Client: The target is the bacterial protein RnfH: MISIIIAYSTPEKQVEIPLTVEESCTLVVAVKRSGILQQFPEINLSQAIVGIHNKRTALDAGLRDGDRIEIYRPLTMDPKQARLLRAKRGKIRRMVRGEAG

The starting antibody Fv, numbered sequentially along each chain, is: VH: DVQLQESGPSLVKPSQTLSLTCSVTGDSITSGRWSWIRKFPGNRLEYMGFVKDSGYAFYNPSLKSRISITRDTSKNQYYLDLNSVTTEDTATYYCANESFSYWGQGTLVTVSA VL: DIVLTQSPATLSVTPGNSVSLSCRASQSVDNVLHWYQQKSHESPRLLIKYAKDRVSGIPSRFSGSGSGTDFTLSINSVETEDFGMYFCQQRYSEPSTFGGGTKLEIK

Co-folded model of the target and the binder:
């Protein structure tokens, strides 16, 4: 058994659900088992951006003990929007610190 | 450049243990899931299981009582042991990496008296 | 286990024509469906990952579509090198499973 966290983040809210799963569990199964999709029905996993430790991660990825799975809600995301979202997590935070205007 | 290569006997007698080695170069087996797959006569593929970077192994329930997948990280090798084989275990055996983007060349193992 | 049903079992085609191969899952696998080609005496070759994403180095005549339970591999203008077996695979949940395959052969 491994311990993980399923997190859902939007600009307005963040939620974390701790979960214990078998070591063979995939990311998608862990997300579904957590109940987060029932709690937030706007999440569509086939179109969502999902990551572990700020790296975009596939739904069939294996998990490690201590993994924090982050789900981002794309608004019918195209490749341009997905690139922007990734930039916002790292680069835009840096730019906001360096460019006050 | 990642390469996987299966090795082991090509002929095994019924009731014996089928033992294969997958040798990996170009990547470390200390990361990811490392899998075994077999292809039967008639072109049916069966996913057998994996060994994970933690040392944990998953086995297809269809094989659970007979299969063992282990590793030796110092040799960058992982292993398949299939116990109590029958002629129905005759197949080409493959090893594959996490993403299944790299497969070994395959080794035909025939189970016959 | 999630069953993948591929159809047709055999597809005969004249080179230059286009074909579509079907894979149907017994339950939704979202987009976690991959396509492989296997020629005689070769290992499986990953063609399409996540239903639609062509792997680097795979010719553009190969394309994938679908989500959920119904998936299609399309080959536009089949070439003689394309003949062989085609398999779909789900990695949505363990155990991963493969379809029974479609044999693409010359008409």

All structures and binding effects discussed here are computed predictions, not measurements.

What does K to L at position 52 of the heavy chain do?

Consultant: Predicted affinity falls sharply. In CDR-H2, K52 hydrogen bonds to the backbone of target E23 and L63. Leucine's side chain cannot donate such bonds, which may be why the candidate has no reliable docking position.

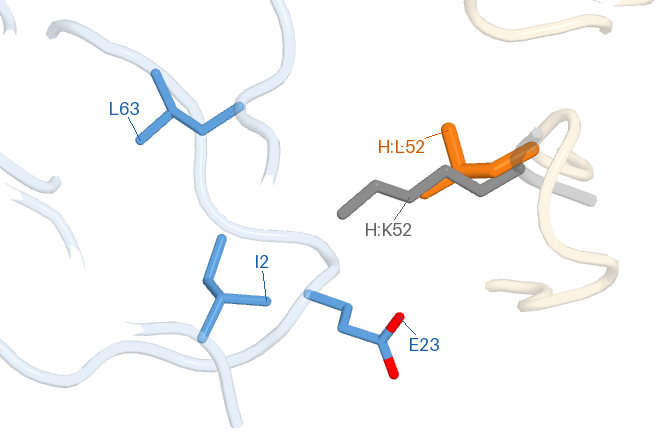
Heavy K to L at position 52 near target E23 and L63, with the old side chain gray, the new one orange and target residues blue. The close-ups each come from a single predicted structure, whose polar contacts are dashed; only those that persist from model to model count as bonds in the text.

Client: What about heavy G to R at position 32, heavy Y to L at position 56 and light E to D at position 94?

Consultant: The candidate ranks about level, so the parent sequence stays. Heavy R32 adds a salt bridge to target D67 and a hydrogen bond to the G62 backbone, but approaches the like-charged R64. Heavy L56 gives up most of tyrosine's packing on target E23 and S24. Light D94 hydrogen bonds to target S24 but sits near the acidic E22. The pose shifts and several contacts with target D60 disappear, so gains and losses may cancel.

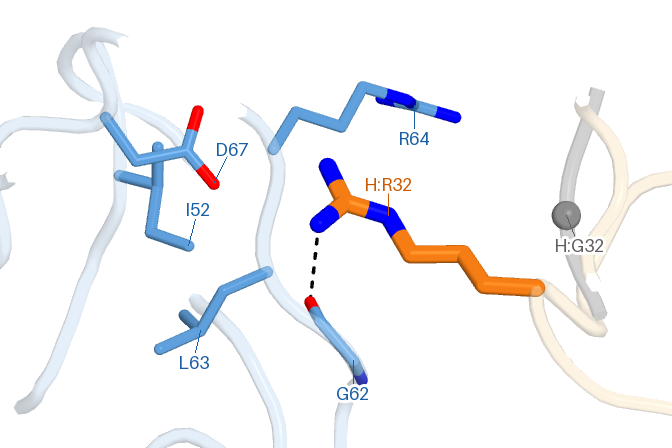
Heavy G to R at position 32, with target G62, R64 and D67.

Client: Next are heavy K to N at position 52, heavy Y to H at position 56 and light E to Y at position 94.

Consultant: The predicted effect is strongly negative, and no dependable pose emerges. Asparagine may be too short to reach the target backbone as heavy K52 does. That would fit the leucine result, but the other substitutions could also contribute.

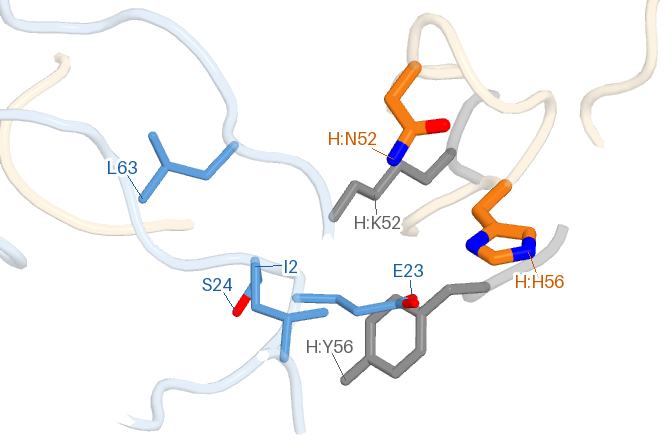
Heavy K to N at position 52 and Y to H at position 56, with target E23, S24 and L63.

Client: How does light D to L at position 30 fare?

Consultant: Predicted affinity rises, and this becomes the parent sequence. In CDR-L1, D30 forms a salt bridge with target K32, whereas leucine packs against target L45. An exposed salt bridge competes with water, so covering a hydrophobic side chain is plausibly worth more here.

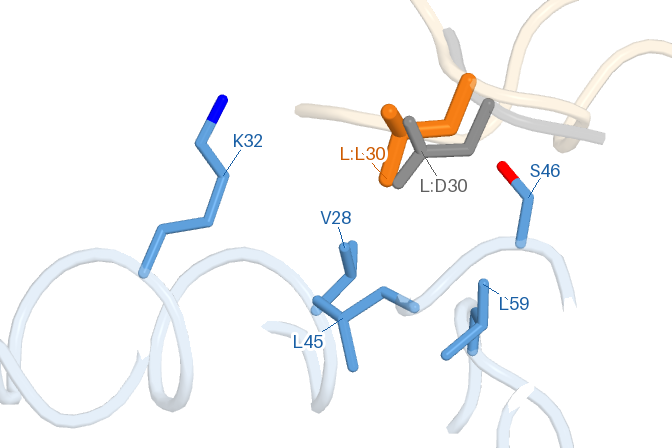
Light D to L at position 30, with target V28, K32 and L45.

Client: And light R to G at position 91?

Consultant: That ranks far lower. R91, in CDR-L3, lies against target D60 and forms a salt bridge with it, while glycine hardly reaches it. Heavy R33 and light Y92 also lose their hydrogen bonds to target D60 and T26, respectively. New heavy-chain contacts around target E23 to C25 apparently cannot compensate.

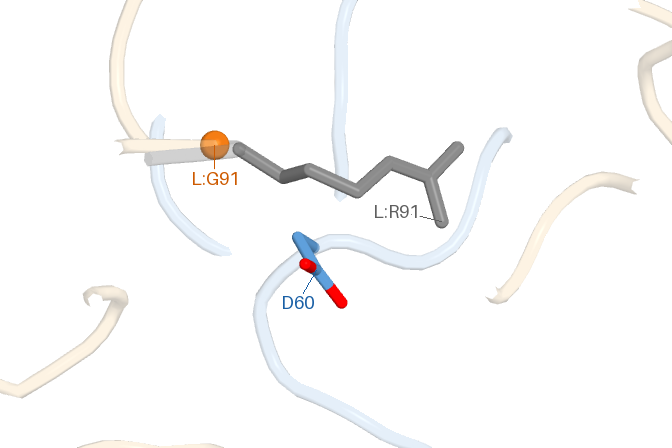
Light R to G at position 91, with target D60.

Client: Suppose we combine heavy R to E at position 33, heavy D to Y at position 53 and light H to G at position 34.

Consultant: Predicted affinity decreases greatly, leaving no credible pose. In the parent sequence, heavy R33 hydrogen bonds to the backbone of target D60, light H34 also bonds to D60, and heavy D53 pairs with target R64. Replacing donors and placing an acid near D60 looks unfavorable, though no single substitution can be blamed.

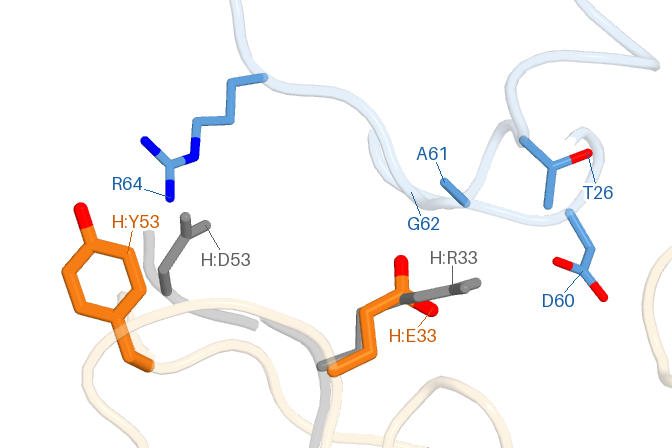
Heavy R to E at position 33 and D to Y at position 53, with target D60, G62 and R64.

Client: What happens with heavy Y to K at position 56?

Consultant: The candidate ranks much lower. Tyrosine packs against target E23 and S24. Lysine keeps the E23 contact and adds a salt bridge, but loses S24, and heavy R33 comes away from target G62. A flexible, charged chain seems a poor replacement for the ring, even beside an acid.

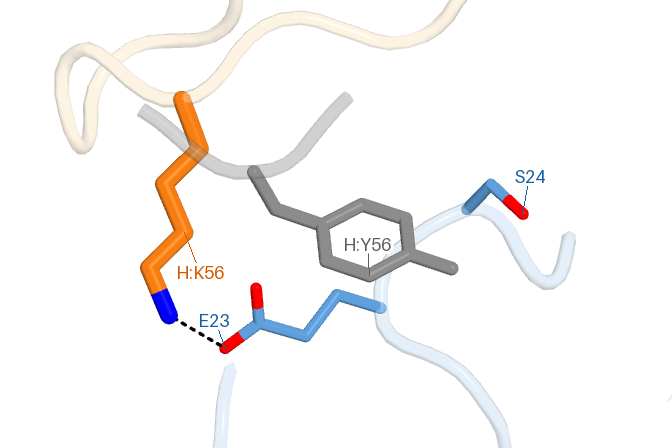
Heavy Y to K at position 56, with target E23 and S24.

Client: What about light Y to Q at position 50?

Consultant: Predicted affinity is essentially unchanged, and the substitution is not kept. In CDR-L2, Y50 packs against target A58 and D60 and hydrogen bonds to D60. Glutamine retains only the bond. Meanwhile heavy K52 gains a salt bridge to target E23 and light N31 meets target S46, so the ring appears replaceable.

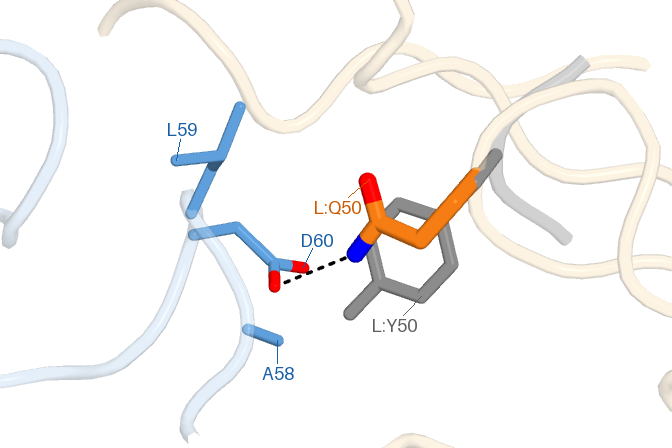
Light Y to Q at position 50, with target A58 and D60.

Client: Consider heavy R to Y at position 33, light Y to N at position 50 and light E to L at position 94.

Consultant: The predicted effect is large and negative, with no trustworthy placement on the target. Heavy R33 and light Y50, both hydrogen bond partners of target D60, change together, while light E94 only grazes target S24 and T26. Disruption around D60 is a plausible but unisolated cause.

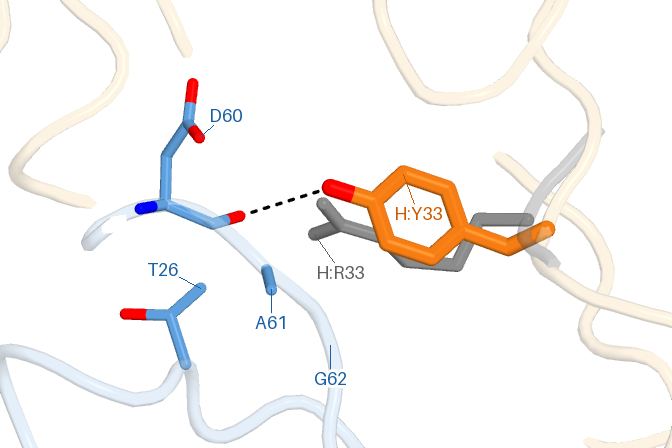
Heavy R to Y at position 33, with target D60, A61 and G62.

Client: And heavy D to E at position 53, heavy E to R at position 98 and light Y to M at position 50?

Consultant: This candidate ranks higher, and all three substitutions enter the parent sequence. Light M50 trades tyrosine's contacts with target A58 and D60 for packing on the hydrophobic L59. Heavy R98, in CDR-H3, only brushes target D60, A61 and G62, but replaces a negative charge with a positive one near D60. Heavy E53 loses the salt bridge to target R64.

Elsewhere, heavy R33 moves its hydrogen bond from the backbone of target D60 to that of E23, and heavy K52 swaps its E23 backbone bond for a salt bridge. Better packing and charge matching could both help, but the credit cannot be divided.

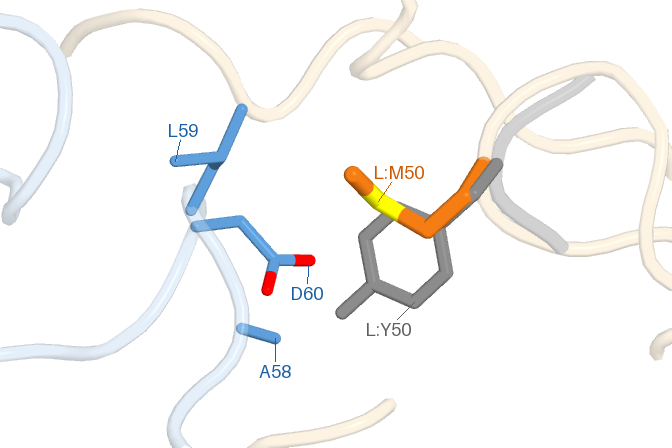
Light Y to M at position 50, with target A58, L59 and D60.

Client: What does heavy Y to W at position 56 give?

Consultant: It ranks about the same, so tyrosine stays. Y56 now packs only on target E23. Tryptophan covers both E23 and S24 and hydrogen bonds to E23. Another aromatic ring evidently fits, but the added contacts bring no clear predicted gain.

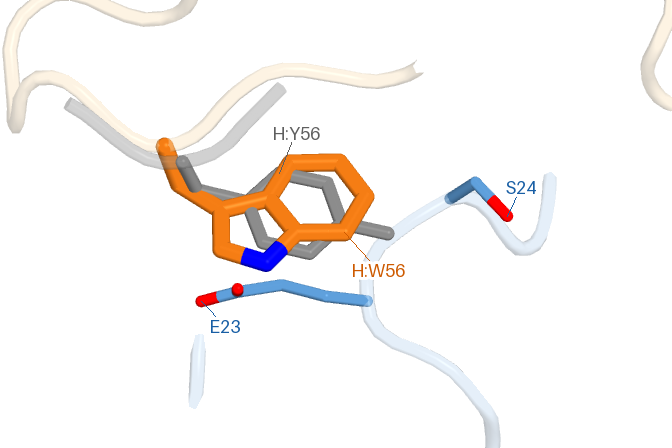
Heavy Y to W at position 56, with target E23 and S24.

Client: How about light H to Y at position 34?

Consultant: Predicted affinity falls steeply. Both histidine and tyrosine hydrogen bond to target D60, so the contacts do not explain the result. The larger ring may simply fit this spot poorly.

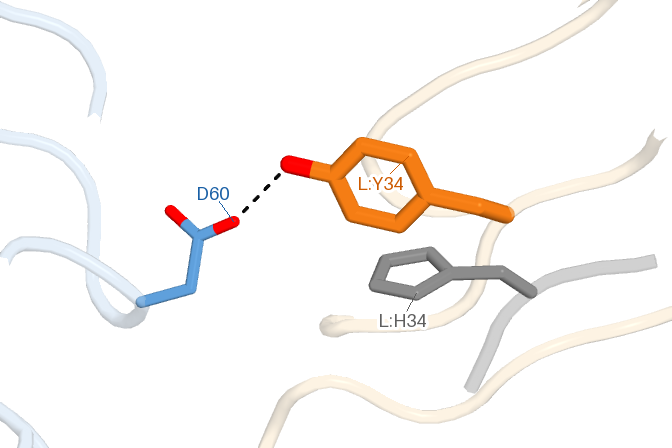
Light H to Y at position 34, with target D60.

Client: Next come heavy F to T at position 50, heavy F to Y at position 58 and light E to L at position 94.

Consultant: The candidate ranks far below the parent sequence, and its pose is uncertain. All three original residues pack against target S24. Shrinking one ring, adding a hydroxyl to another and removing a charge may spoil their shared fit around that small residue.

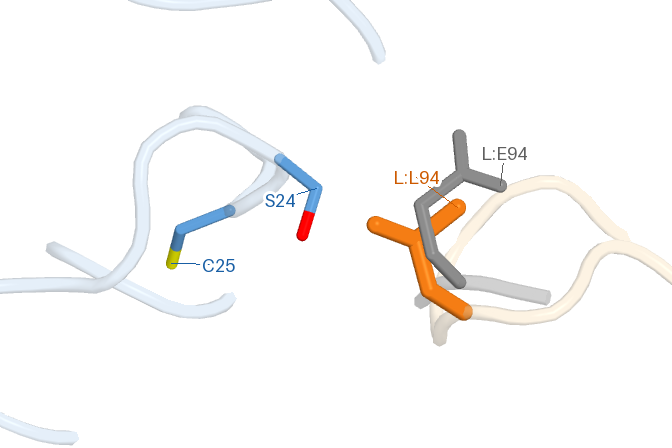
Light E to L at position 94, with the variant laid onto the parent sequence's pose near target S24 and C25.

Client: What of heavy Y to N at position 56, heavy R to I at position 98 and light R to N at position 91?

Consultant: Predicted affinity decreases sharply, and no convincing complex forms. The ring against target E23 goes, along with both arginines near target D60. Losing the light R91 salt bridge could be enough, judging by glycine at that position, but this candidate cannot establish that.

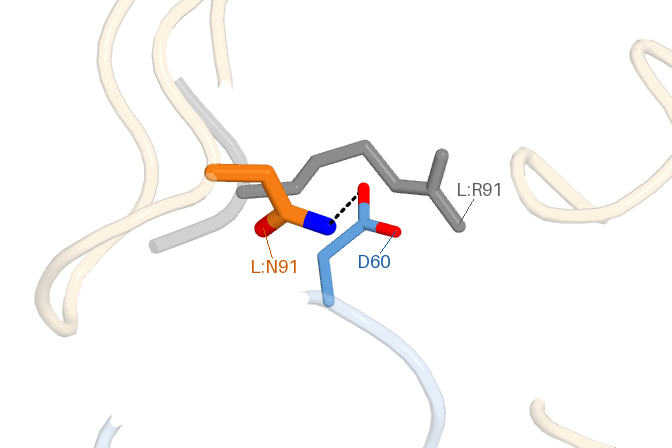
Light R to N at position 91, with target D60.

Client: And heavy R to M at position 33, heavy R to V at position 98 and light N to T at position 31?

Consultant: The predicted effect is strongly negative. Heavy M33 still packs on target G62 but loses arginine's bond to the E23 backbone, and heavy V98 makes no lasting contact. Light T31 still touches target S46 but lacks asparagine's bond to its backbone. Light Y92 also loses its hold on target T26 and V29. The remaining packing seems unable to replace the lost polar contacts.

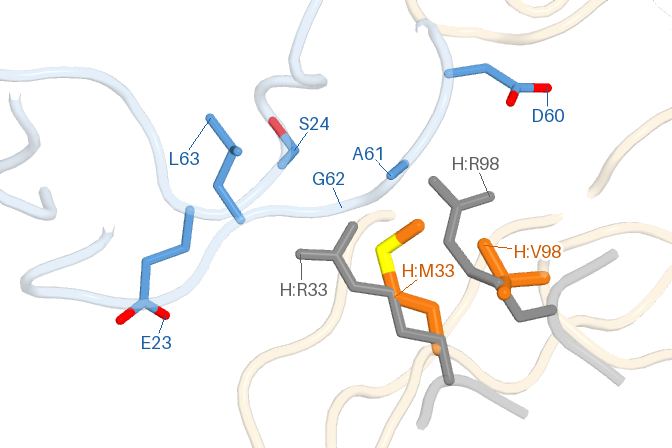
Heavy R to M at position 33 and R to V at position 98, with target E23, D60, A61 and G62.

Client: What about heavy Y to T at position 56, light Y to F at position 92 and light S to N at position 93?

Consultant: This ranks much lower, with no reliable pose. Light Y92 packs against V28, V29 and K32 on a target helix, hydrogen bonds to K32 and uses its backbone to bond to target T26. Phenylalanine could in principle keep all but the K32 bond. The cause might equally be losing the heavy Y56 ring or enlarging light S93, which skims target T26 and V29.

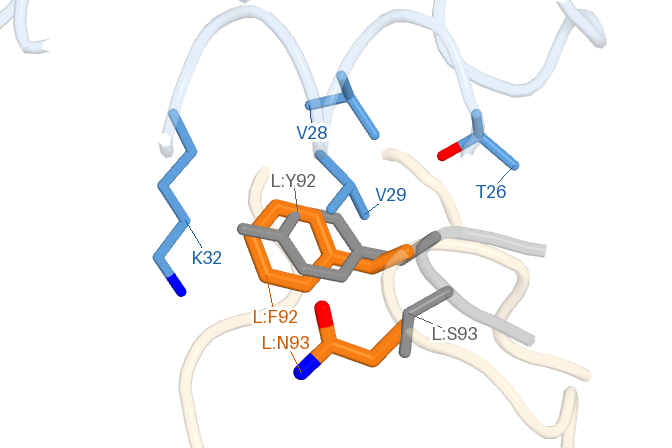
Light Y to F at position 92 and S to N at position 93, with target T26, V28, V29 and K32.

Client: How does light H to L at position 34 turn out?

Consultant: Predicted affinity falls a long way. Leucine cannot hydrogen bond to target D60 and scarcely contacts it, and light Y92 loses contact with target T26 and V29. Taken with the tyrosine result, this suggests the site needs both histidine's polarity and its shape.

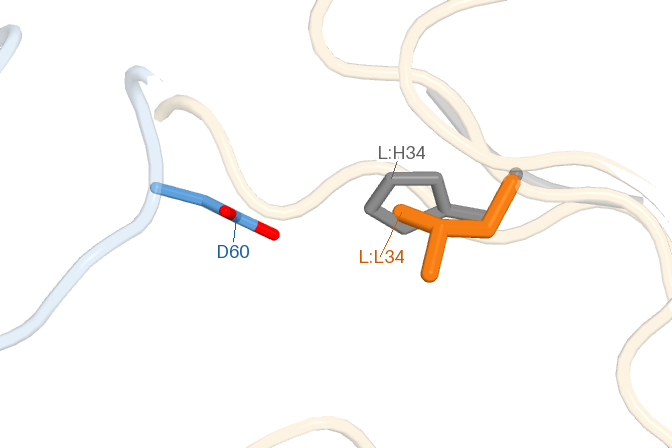
Light H to L at position 34, with target D60.

Client: And light V to I at position 29?

Consultant: Predicted affinity increases, and the substitution is kept. Neither side chain makes steady contact with the target, and light Y92 actually loses its hydrogen bond to target K32, so the contacts offer no explanation. Isoleucine might support CDR-L1 better from within, but that is conjecture.

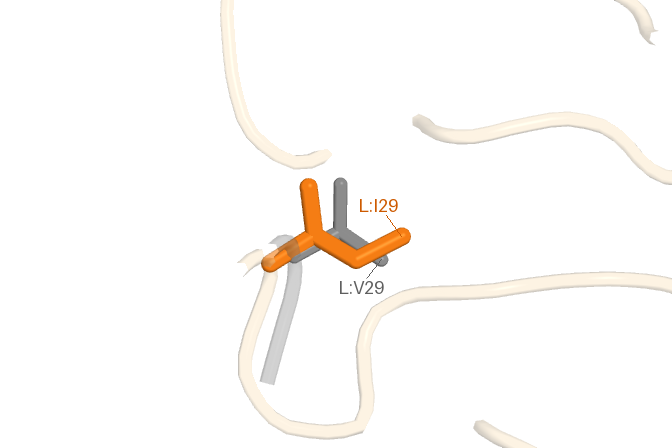
Light V to I at position 29, with no target residue close enough to be drawn.

Client: Which design is best overall, and what does this target want?

Consultant: The best carries light I29, L30 and M50 with heavy E53 and R98. It ranks far higher than the start and has a confidently predicted interface. Its sequence is: VH: DVQLQESGPSLVKPSQTLSLTCSVTGDSITSGRWSWIRKFPGNRLEYMGFVKESGYAFYNPSLKSRISITRDTSKNQYYLDLNSVTTEDTATYYCANRSFSYWGQGTLVTVSA VL: DIVLTQSPATLSVTPGNSVSLSCRASQSILNVLHWYQQKSHESPRLLIKMAKDRVSGIPSRFSGSGSGTDFTLSINSVETEDFGMYFCQQRYSEPSTFGGGTKLEIK

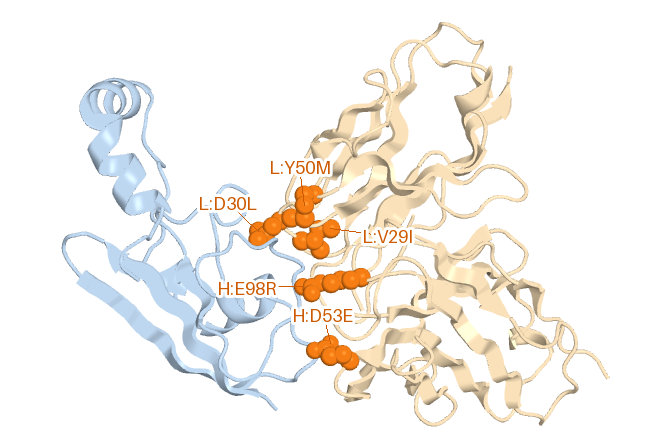
The final complex, with the target pale blue, the binder pale orange and side chains that differ from the start as orange spheres.

Consultant: The predictions favor surrounding target D60 with a positive charge from light R91 and a compact hydrogen bond partner at light H34. Nearby, they favor hydrophobic side chains: light L30 against target L45, and light V32 and M50 against target L59. Light Y92 covers the target helix, while light N31 bonds to the backbone of target S46.

At target E23 and S24, they favor a long, positive side chain at heavy K52 and aromatic packing from heavy F50, F58 and Y56, where tryptophan also serves. Heavy R98 rests on target A61. Heavy R33 seems worth keeping, although it only ever changes alongside other residues and is not among the final design's main contacts.

They disfavor stripping the charge from light R91 or heavy K52, putting leucine or tyrosine at light 34, and placing lysine at heavy 56. An added salt bridge or hydrogen bond does not by itself raise predicted affinity on this target.